Substitutions in a minibinder against a Wolinella succinogenes protein

The target is the phosphoribosyltransferase domain-containing protein from Wolinella succinogenes.

Target sequence: MKCLLCGKWSWKVLCPSCLEWLKITPQKRDLGGLVVYSFYDFDEVRECLHSKYAPIGSKVMALLAQKAALYLASHRELKGLGLSGVALDDEPKEGYSHTAIIARAFKMAGIVPVIGALRATHSVKYAGKSLEFRHQNPRGFCFDGSKKIESAVLIDDLVTTGSTMLEAKKVLEREGVEVAFGLSLSDARGLVES

Starting binder: NEEFKKDVQKIYEQEADTLQKSVDIMNEYNEELEEDDEDDEDYVSEDILIDVQADQLMNAYEEQGGLPFGPATKEEKKELKRLGRKFLASQ

Folding the sequences together gives this model.
Amino acid sequence: MKCLLCGKWSWKVLCPSCLEWLKITPQKRDLGGLVVYSFYDFDEVRECLHSKYAPIGSKVMALLAQKAALYLASHRELKGLGLSGVALDDEPKEGYSHTAIIARAFKMAGIVPVIGALRATHSVKYAGKSLEFRHQNPRGFCFDGSKKIESAVLIDDLVTTGSTMLEAKKVLEREGVEVAFGLSLSDARGLVES
Amino acid sequence: NEEFKKDVQKIYEQEADTLQKSVDIMNEYNEELEEDDEDDEDYVSEDILIDVQADQLMNAYEEQGGLPFGPATKEEKKELKRLGRKFLASQ
């Protein structure tokens, strides 16, 4: 097969050279009531994140998430804190759920994934849309009340305005679930602010 | 170049606990997989471990005032990966 980033022939979806250039660069952003931690520079990882719309994206997401999760686990003591990983909609698409793959990887850090806890009732494509559009078109998250979660870590592949994570936080809090912080592979704040 | 190798050797020695944590965490995670299948997309390969350890060393180096102006060169990445493989072999 060919490497997703460089196009050279490779046994892997990301060749060794391209994978080693995707360096973990920890960042955080305060969304006004929710701190979100991210791991990759958006400009370097944007093509990899776009792969979620294709079948081969499952392996790409697994590779990125595994690097981020292993790095986090070796630098933070999160085991035993009762943290549940809640993806911002883990409904499978194209035969897999990219956010479920990410949530499962963060088990390495002591954040126990709770699959199916939060699902969107609306499929909204925010890419290329204004901030006004995002406020007017919420995801309509529905929480599965059968899931026992005391403290949630919100998980997604990308944070932009943060409106989606804040919406999910409100839904969980109404259900009595504390939201500790958010995790995303990357942060595209520059895309929105420019 | 010889300055970089000397500096990261010190970082390598200082970061032994962090490097060990990543090995232990990867092994524990892989052992808990239900299918016990290395082709499972949840399985974490040693290549991922070595890449993570290279990033651990580079980030620690940068925090101590090392490379202020850009990504690691190809030769620097090769040395960081050599140290990660050396650590793994010492297990």

All structures and effects on binding here are computed estimates, and none has been tested by experiment.

Variant 1 makes the binder substitutions K21R and A72P. Binder Lys21 rests on target Ser74 and forms a salt bridge with target Glu77, while Ala72 grazes target Trp21. Is binding impaired?

Result: Not at all; it is predicted to be enhanced, and this variant becomes the incumbent, the design on which further substitutions are made. Arg21 trades the salt bridge for a hydrogen bond to the Ser74 backbone. Pro72 has no lasting contact but may stiffen its loop, so either change could be responsible.

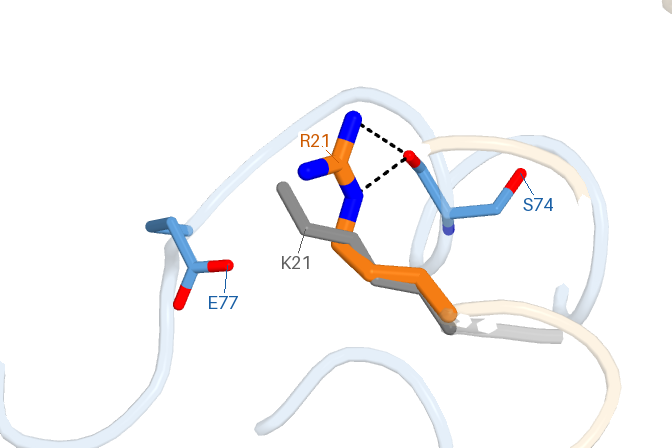
K21R beside target Ser74 and Glu77, with the old side chain gray, the new one orange and target residues blue. Each close-up shows one of several predicted models, with close polar atoms joined by dashes; the description keeps to bonds found in a majority of the models.

Variant 2 carries M58H and F69Q. Met58 lies against target Lys23, and Phe69 has no steady partner. If I introduce both, does binding go down?

Result: No, predicted binding goes up, and both are carried forward. His58 keeps the packing and adds a hydrogen bond to Lys23, a plausible source of the gain, although Gln69 could contribute without touching the target.

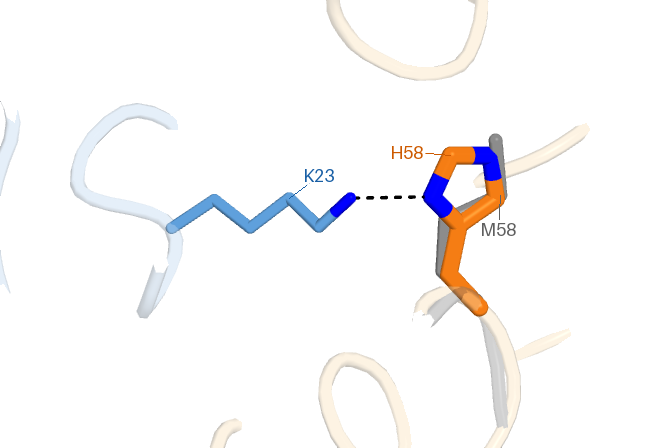
M58H beside target Lys23.

Variant 3 carries E41L and V44I. In the binder's loop, Glu41 contacts target Gln66 and Ile101 and pairs with Arg104, while Val44 meets target Gln66 and Met108. What happens to binding?

Result: It is predicted to stay put, and the incumbent remains. Leu41 lies against target Ala62, Gln66, Arg104 and Ala105, perhaps offsetting the salt bridges lost at binder positions 41, 42 and 47.

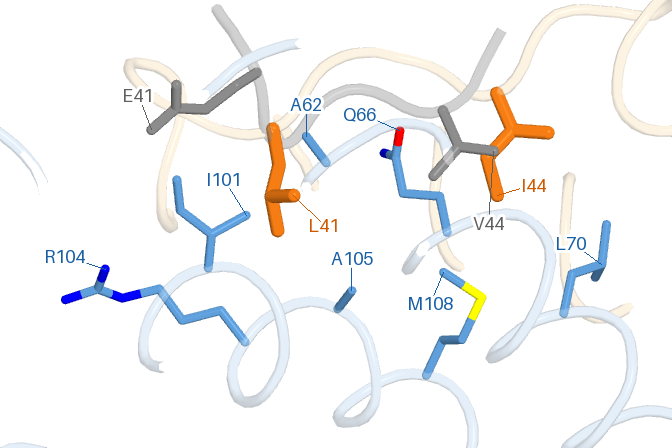
E41L and V44I near target Ala62, Gln66, Arg104 and Met108.

Variant 4 carries I48W and V52W in the second helix. Ile48 sits against target Leu63, Gln66 and Lys67, and Val52 against target Lys67, Leu70 and Tyr71. Is binding impaired?

Result: Yes, severely in the prediction, and the pair is discarded. No reliable bound arrangement emerges. Two tryptophans are probably too bulky for this close meeting of helices.

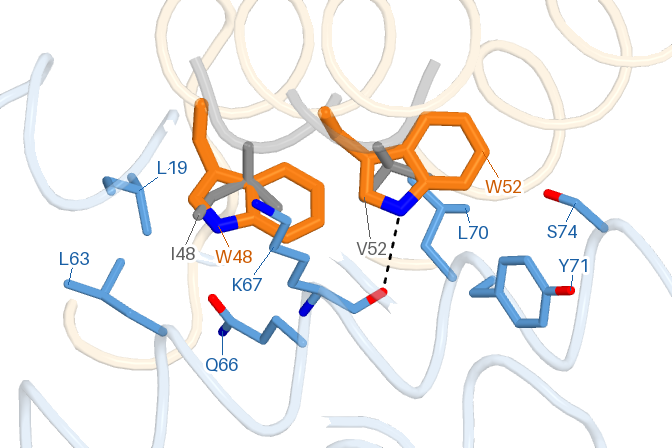
I48W and V52W near target Leu63, Lys67, Leu70 and Tyr71.

Variant 5 carries I48V, D51A, G65M and K77L. Ile48 touches target Leu63, Gln66 and Lys67. Asp51 pairs with target Lys67 but lies against Glu20, whose backbone hydrogen-bonds to binder Lys77. Gly65 has no partner. With these changes, does binding go down?

Result: No, predicted binding goes up, giving a new incumbent. Val48 retains target Gln66 and Lys67, Ala51 fits against target Leu19, Glu20 and Lys67, and Leu77 reaches target Trp21; Met65 stays unengaged. Binder Gln69 and Gly70 now meet target Thr25 and Lys23. Smaller side chains and one less acid beside Glu20 may improve the fit, but no substitution is isolated.

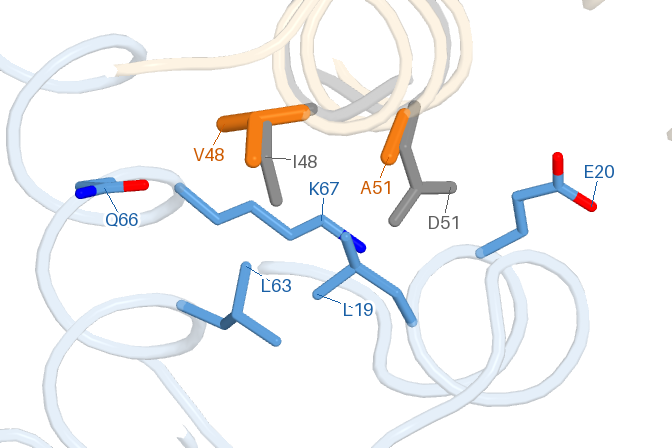
I48V and D51A near target Leu19, Glu20, Gln66 and Lys67.

Variant 6 carries T18V, D47S, E62Q and P71V. Thr18 and Pro71 touch target His75 and Trp21, while Asp47 and Glu62 form salt bridges with target Lys12 and Lys23. What happens to binding?

Result: It is expected to stay about level, so the incumbent stands. Both valines keep the old partners, and Gln62 hydrogen-bonds to Lys23. The two lost salt bridges may be worth little.

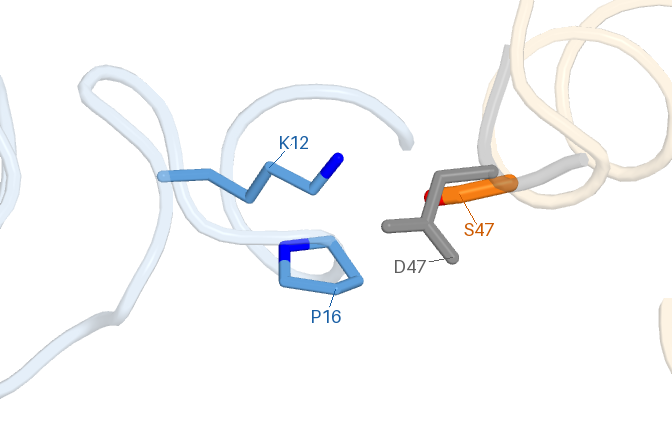
D47S near target Lys12 and Pro16.

Variant 7 carries R21E, D42Y, Y43R and S45Y. Arg21 bonds to target Ser74, Asp42 pairs with target Arg104, and the Asp42 and Tyr43 backbones bond to target Gln66. Ser45 has no regular contact. Is binding impaired?

Result: No, it is preserved in the model, and the incumbent stays. The Arg104 salt bridges disappear, but the backbone bonds to Gln66 survive, which may explain the loop's tolerance.

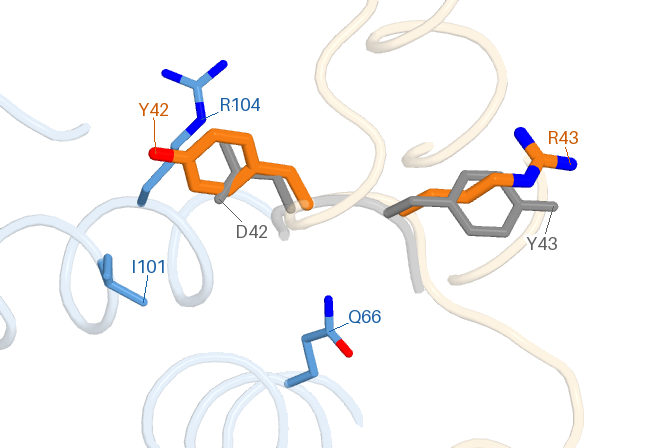
D42Y and Y43R near target Gln66, Ile101 and Arg104.

Variant 8 carries T18E, A51L, Q56Y and N59L. Thr18 touches target His75, and Ala51 the patch around target Glu20. Gln56 hydrogen-bonds to target Ser74, and Asn59 to target Lys23, Tyr71 and the Ile24 backbone. If I introduce all four, does binding go down?

Result: Yes, predicted binding drops, and the variant is set aside. Leu59 offers only packing, and Tyr56 merely brushes Tyr71. The lost hydrogen bonds are a likely cause, though Glu18 or the larger Leu51 could contribute.

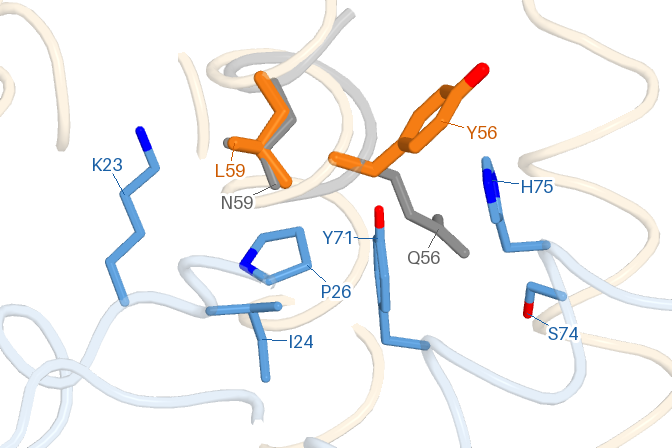
N59L and Q56Y near target Lys23, Ile24, Tyr71 and Ser74.

Variant 9 carries R21S, S22N, S45Q and D55E. Arg21 and Ser22 meet target Ser74 and Leu70, and Ser45 is free. Asp55 bonds to the target's Ile24 backbone, pairs with Lys67 and rests on Lys23 and Tyr71. What happens to binding?

Result: It is predicted to go down, so nothing is kept. Glu55 retains the polar bonds but leaves Tyr71, Ser21 disengages, and binder Thr18 and Met26 lose their packing. A loosened first helix may account for the decline.

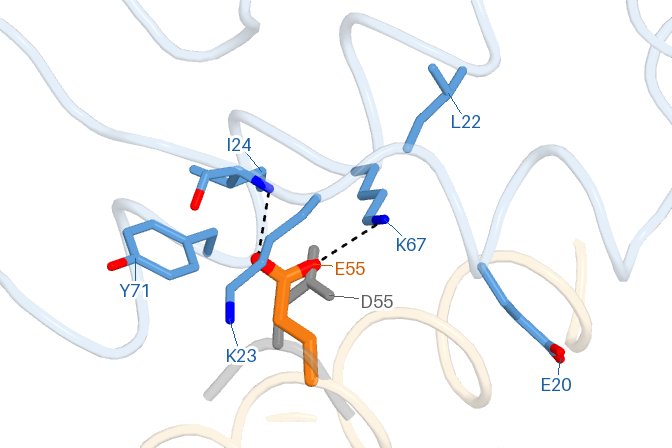
D55E near target Lys23, Ile24, Lys67 and Tyr71.

Variant 10 carries R21K and G70A. Arg21 bonds to the backbone of target Ser74, and the Gly70 backbone to target Lys23. Is binding impaired?

Result: No, computed binding is preserved, and the incumbent remains. Ala70 keeps its bond, while Lys21 only leans on Ser74. Arginine's hydrogen bond therefore seems to matter little.

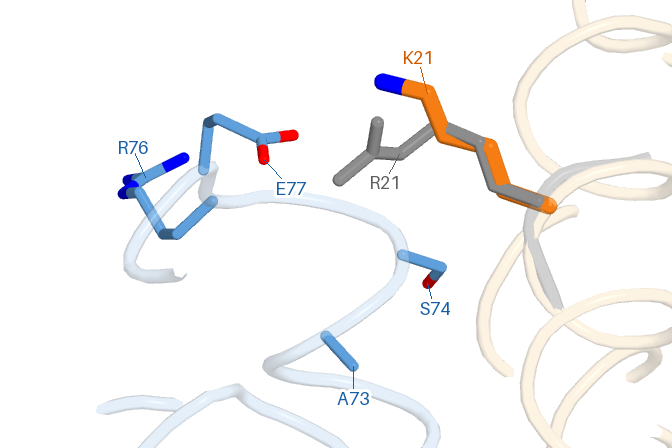
R21K near target Ser74 and Glu77.

Variant 11 carries Q56R and N59H. Gln56 hydrogen-bonds to target Ser74, and Asn59 to target Lys23, Ile24 and Tyr71. If I replace both, does binding go down?

Result: No, it holds steady in the prediction, without displacing the incumbent. Arg56 bonds to target Tyr71, Ser74 and His75, and His59 to Ile24 and Tyr71. Compared with variant 8, this suggests that replacements are tolerated here when hydrogen bonding continues.

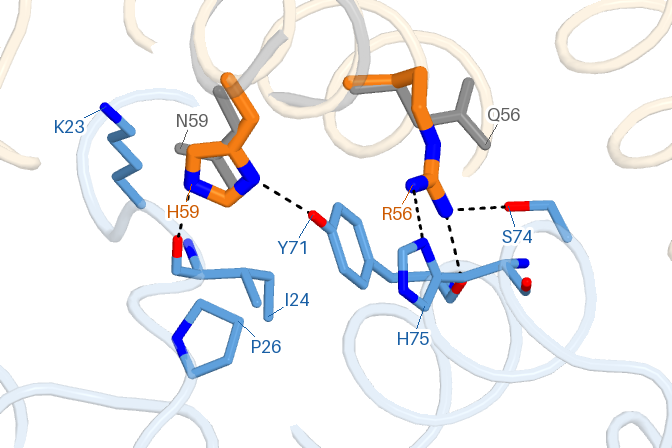
N59H and Q56R near target Ile24, Tyr71, Ser74 and His75.

Variant 12 carries V23I and Q56I. Binder Val23 has no stable contact, while Gln56 rests on target Tyr71 and bonds to Ser74. What happens to binding?

Result: It is expected to stay put, and neither change is adopted. Ile56 keeps only the Tyr71 packing, so the Ser74 bond appears dispensable. Of the bonds lost in variant 8, those of Asn59 now look more important.

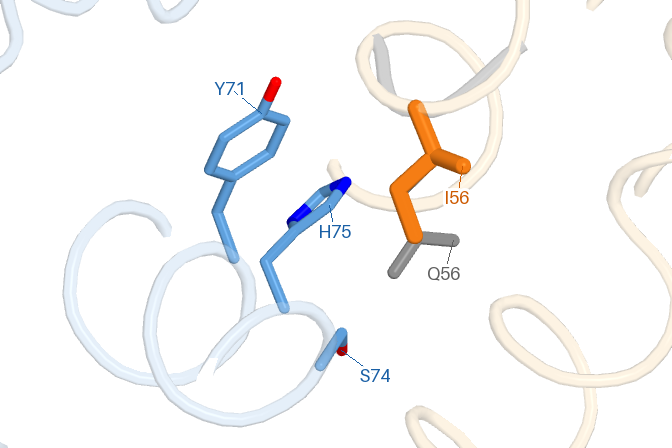
Q56I near target Tyr71, Ser74 and His75.

Variant 13 carries D42Q, V52I, H58S and Q69R. Asp42 pairs with target Arg104, and Val52 nestles among target Lys67, Leu70 and Tyr71. His58 and Gln69 touch target Lys23 and Thr25. Is binding impaired?

Result: Yes, predicted binding is greatly impaired, and the incumbent stands. Gln42 lacks the salt bridge, Ser58 keeps a hydrogen bond without packing, and Arg69 leaves Thr25. Ile52 has unchanged partners, but its extra bulk might shift the binder, consistent with packing lost at Thr18 and Met26.

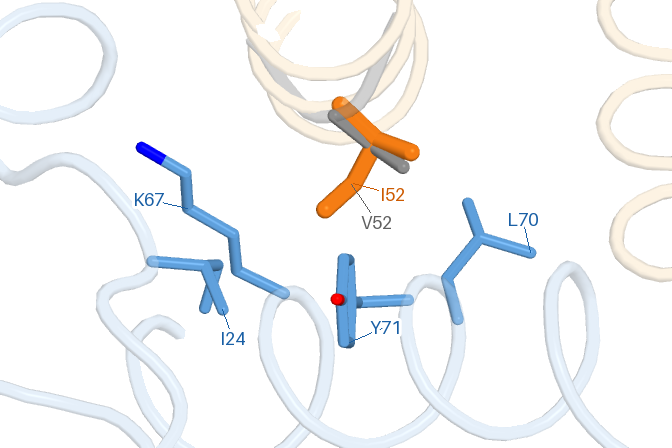
V52I among target Ile24, Lys67, Leu70 and Tyr71.

Variant 14 carries I25V and H58V. Binder Ile25 covers target Leu70, Ala73 and Met108, and His58 both touches and hydrogen-bonds to target Lys23. With two valines, does binding go down?

Result: Yes, modelled binding drops, and both are rejected. Val25 meets the same residues with less nonpolar surface, and the Val58 side chain cannot hydrogen-bond. Either could explain the loss.

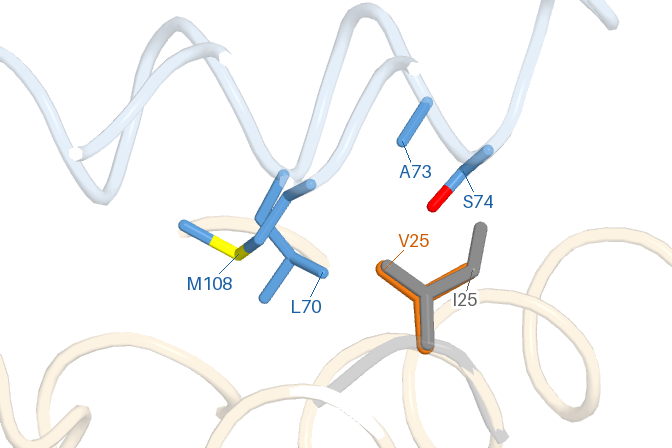
I25V near target Leu70, Ala73 and Met108.

Variant 15 carries T18H, E41I, G70Y and L77V. Thr18 and Leu77 rest on target His75 and Trp21, Glu41 pairs with target Arg104, and the Gly70 backbone bonds to target Lys23. What happens to binding?

Result: It is predicted to go down, leaving the incumbent in place. His18 keeps its partner and Ile41 shifts toward target Ser58, but Tyr70 and Val77 lose contact, and binder His58 loses its Lys23 bond. Since alanine is tolerated at position 70, tyrosine's bulk may be disturbing that loop.

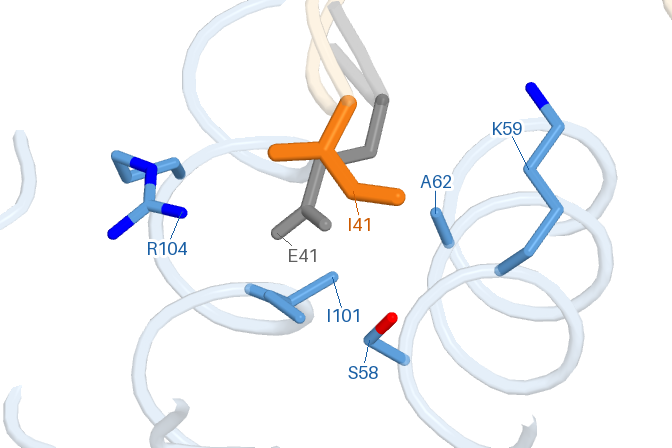
E41I near target Ser58, Lys59, Ala62 and Arg104.

Variant 16 carries R21Q, L49E, V52I and Q69F. Arg21 bonds to target Ser74, Leu49 skims target Leu70, Val52 meets target Lys67, Leu70 and Tyr71, and Gln69 touches target Thr25. Is binding impaired?

Result: Yes, sharply in the prediction, and the variant is dropped. Ile52 keeps its neighbors and Phe69 adds target Pro26, yet binder Thr18, Ser22 and Met26 lose their packing. The resemblance to variant 13 suggests crowding at position 52, although V52I is not tested alone.

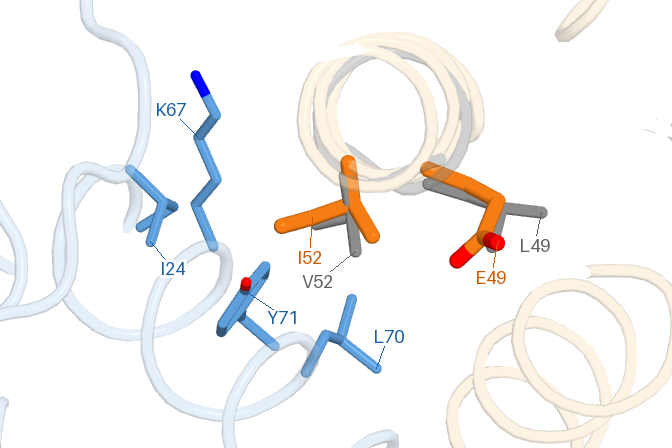
V52I and L49E near target Lys67, Leu70 and Tyr71.

Variant 17 carries E28V and E41Q. Glu28 and Glu41 form salt bridges with target Lys79 and Arg104. If I remove both charges, does binding go down?

Result: No, computed binding holds steady, and the incumbent stays. Val28 makes no lasting contact, while Gln41 hydrogen-bonds to target Ser58 and keeps its backbone bond to target Gln66. These salt bridges may add little because water competes for the charges.

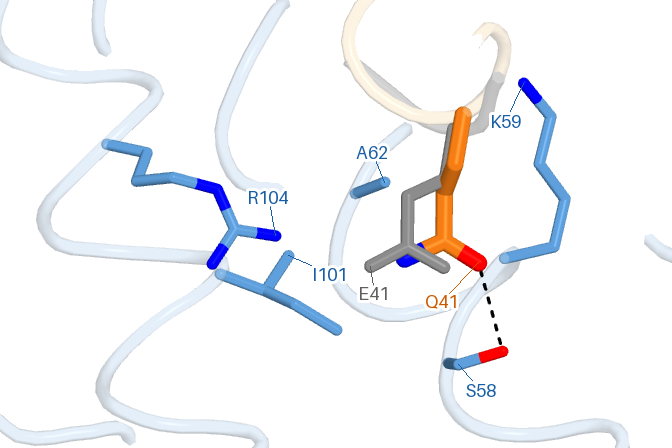
E41Q near target Ser58, Ile101 and Arg104.

Variant 18 carries R21L, E41A, Y43W and L77V. Arg21 bonds to target Ser74, Glu41 pairs with target Arg104, the Tyr43 backbone bonds to target Gln66, and Leu77 touches target Trp21. What happens to binding?

Result: It is predicted to stay put, so the incumbent is retained. Leu21 still meets Ser74 and Trp43 keeps the backbone bond, while Ala41 and Val77 scarcely reach the target. Tolerance of L77V here makes G70Y a likelier cause of the decline in variant 15.

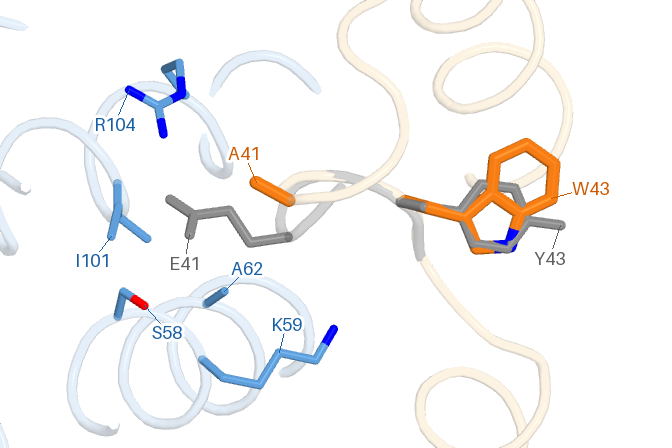
E41A and Y43W near target Ala62, Ile101 and Arg104.

The best design is variant 5, which carries K21R, I48V, D51A, M58H, G65M, F69Q, A72P and K77L. It is predicted to bind far better than the start, with a confidently modelled interface.

Final binder: NEEFKKDVQKIYEQEADTLQRSVDIMNEYNEELEEDDEDDEDYVSEDVLIAVQADQLHNAYEEQMGLPQGPPTKEELKELKRLGRKFLASQ

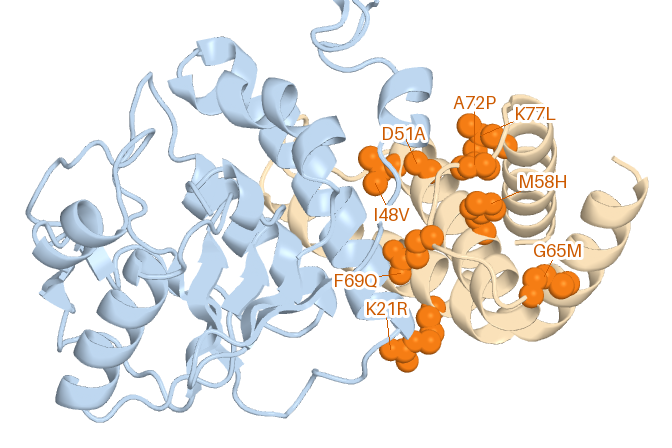
The final complex, with the target pale blue, the binder pale orange and side chains that differ from the start as orange spheres.

The predictions favor compact nonpolar side chains at binder positions 48, 51 and 52, around target Lys67, with Ile25 covering target Leu70, Ala73 and Met108. Around target Lys23, Ile24 and Tyr71, they favor hydrogen-bonding side chains such as binder Asp55, His58 and Asn59, plus a small residue at position 70. Binder positions 21, 41, 43 and 56 accept varied chemistry, and several outlying salt bridges appear optional.

Because substitutions come in groups, these preferences are inferences. The clearest thing to avoid is enlarging Val52, since every variant that does so is predicted to bind far worse. Stripping hydrogen bonds from positions 58 and 59, or adding a large side chain at 70, also accompanies weaker predicted binding.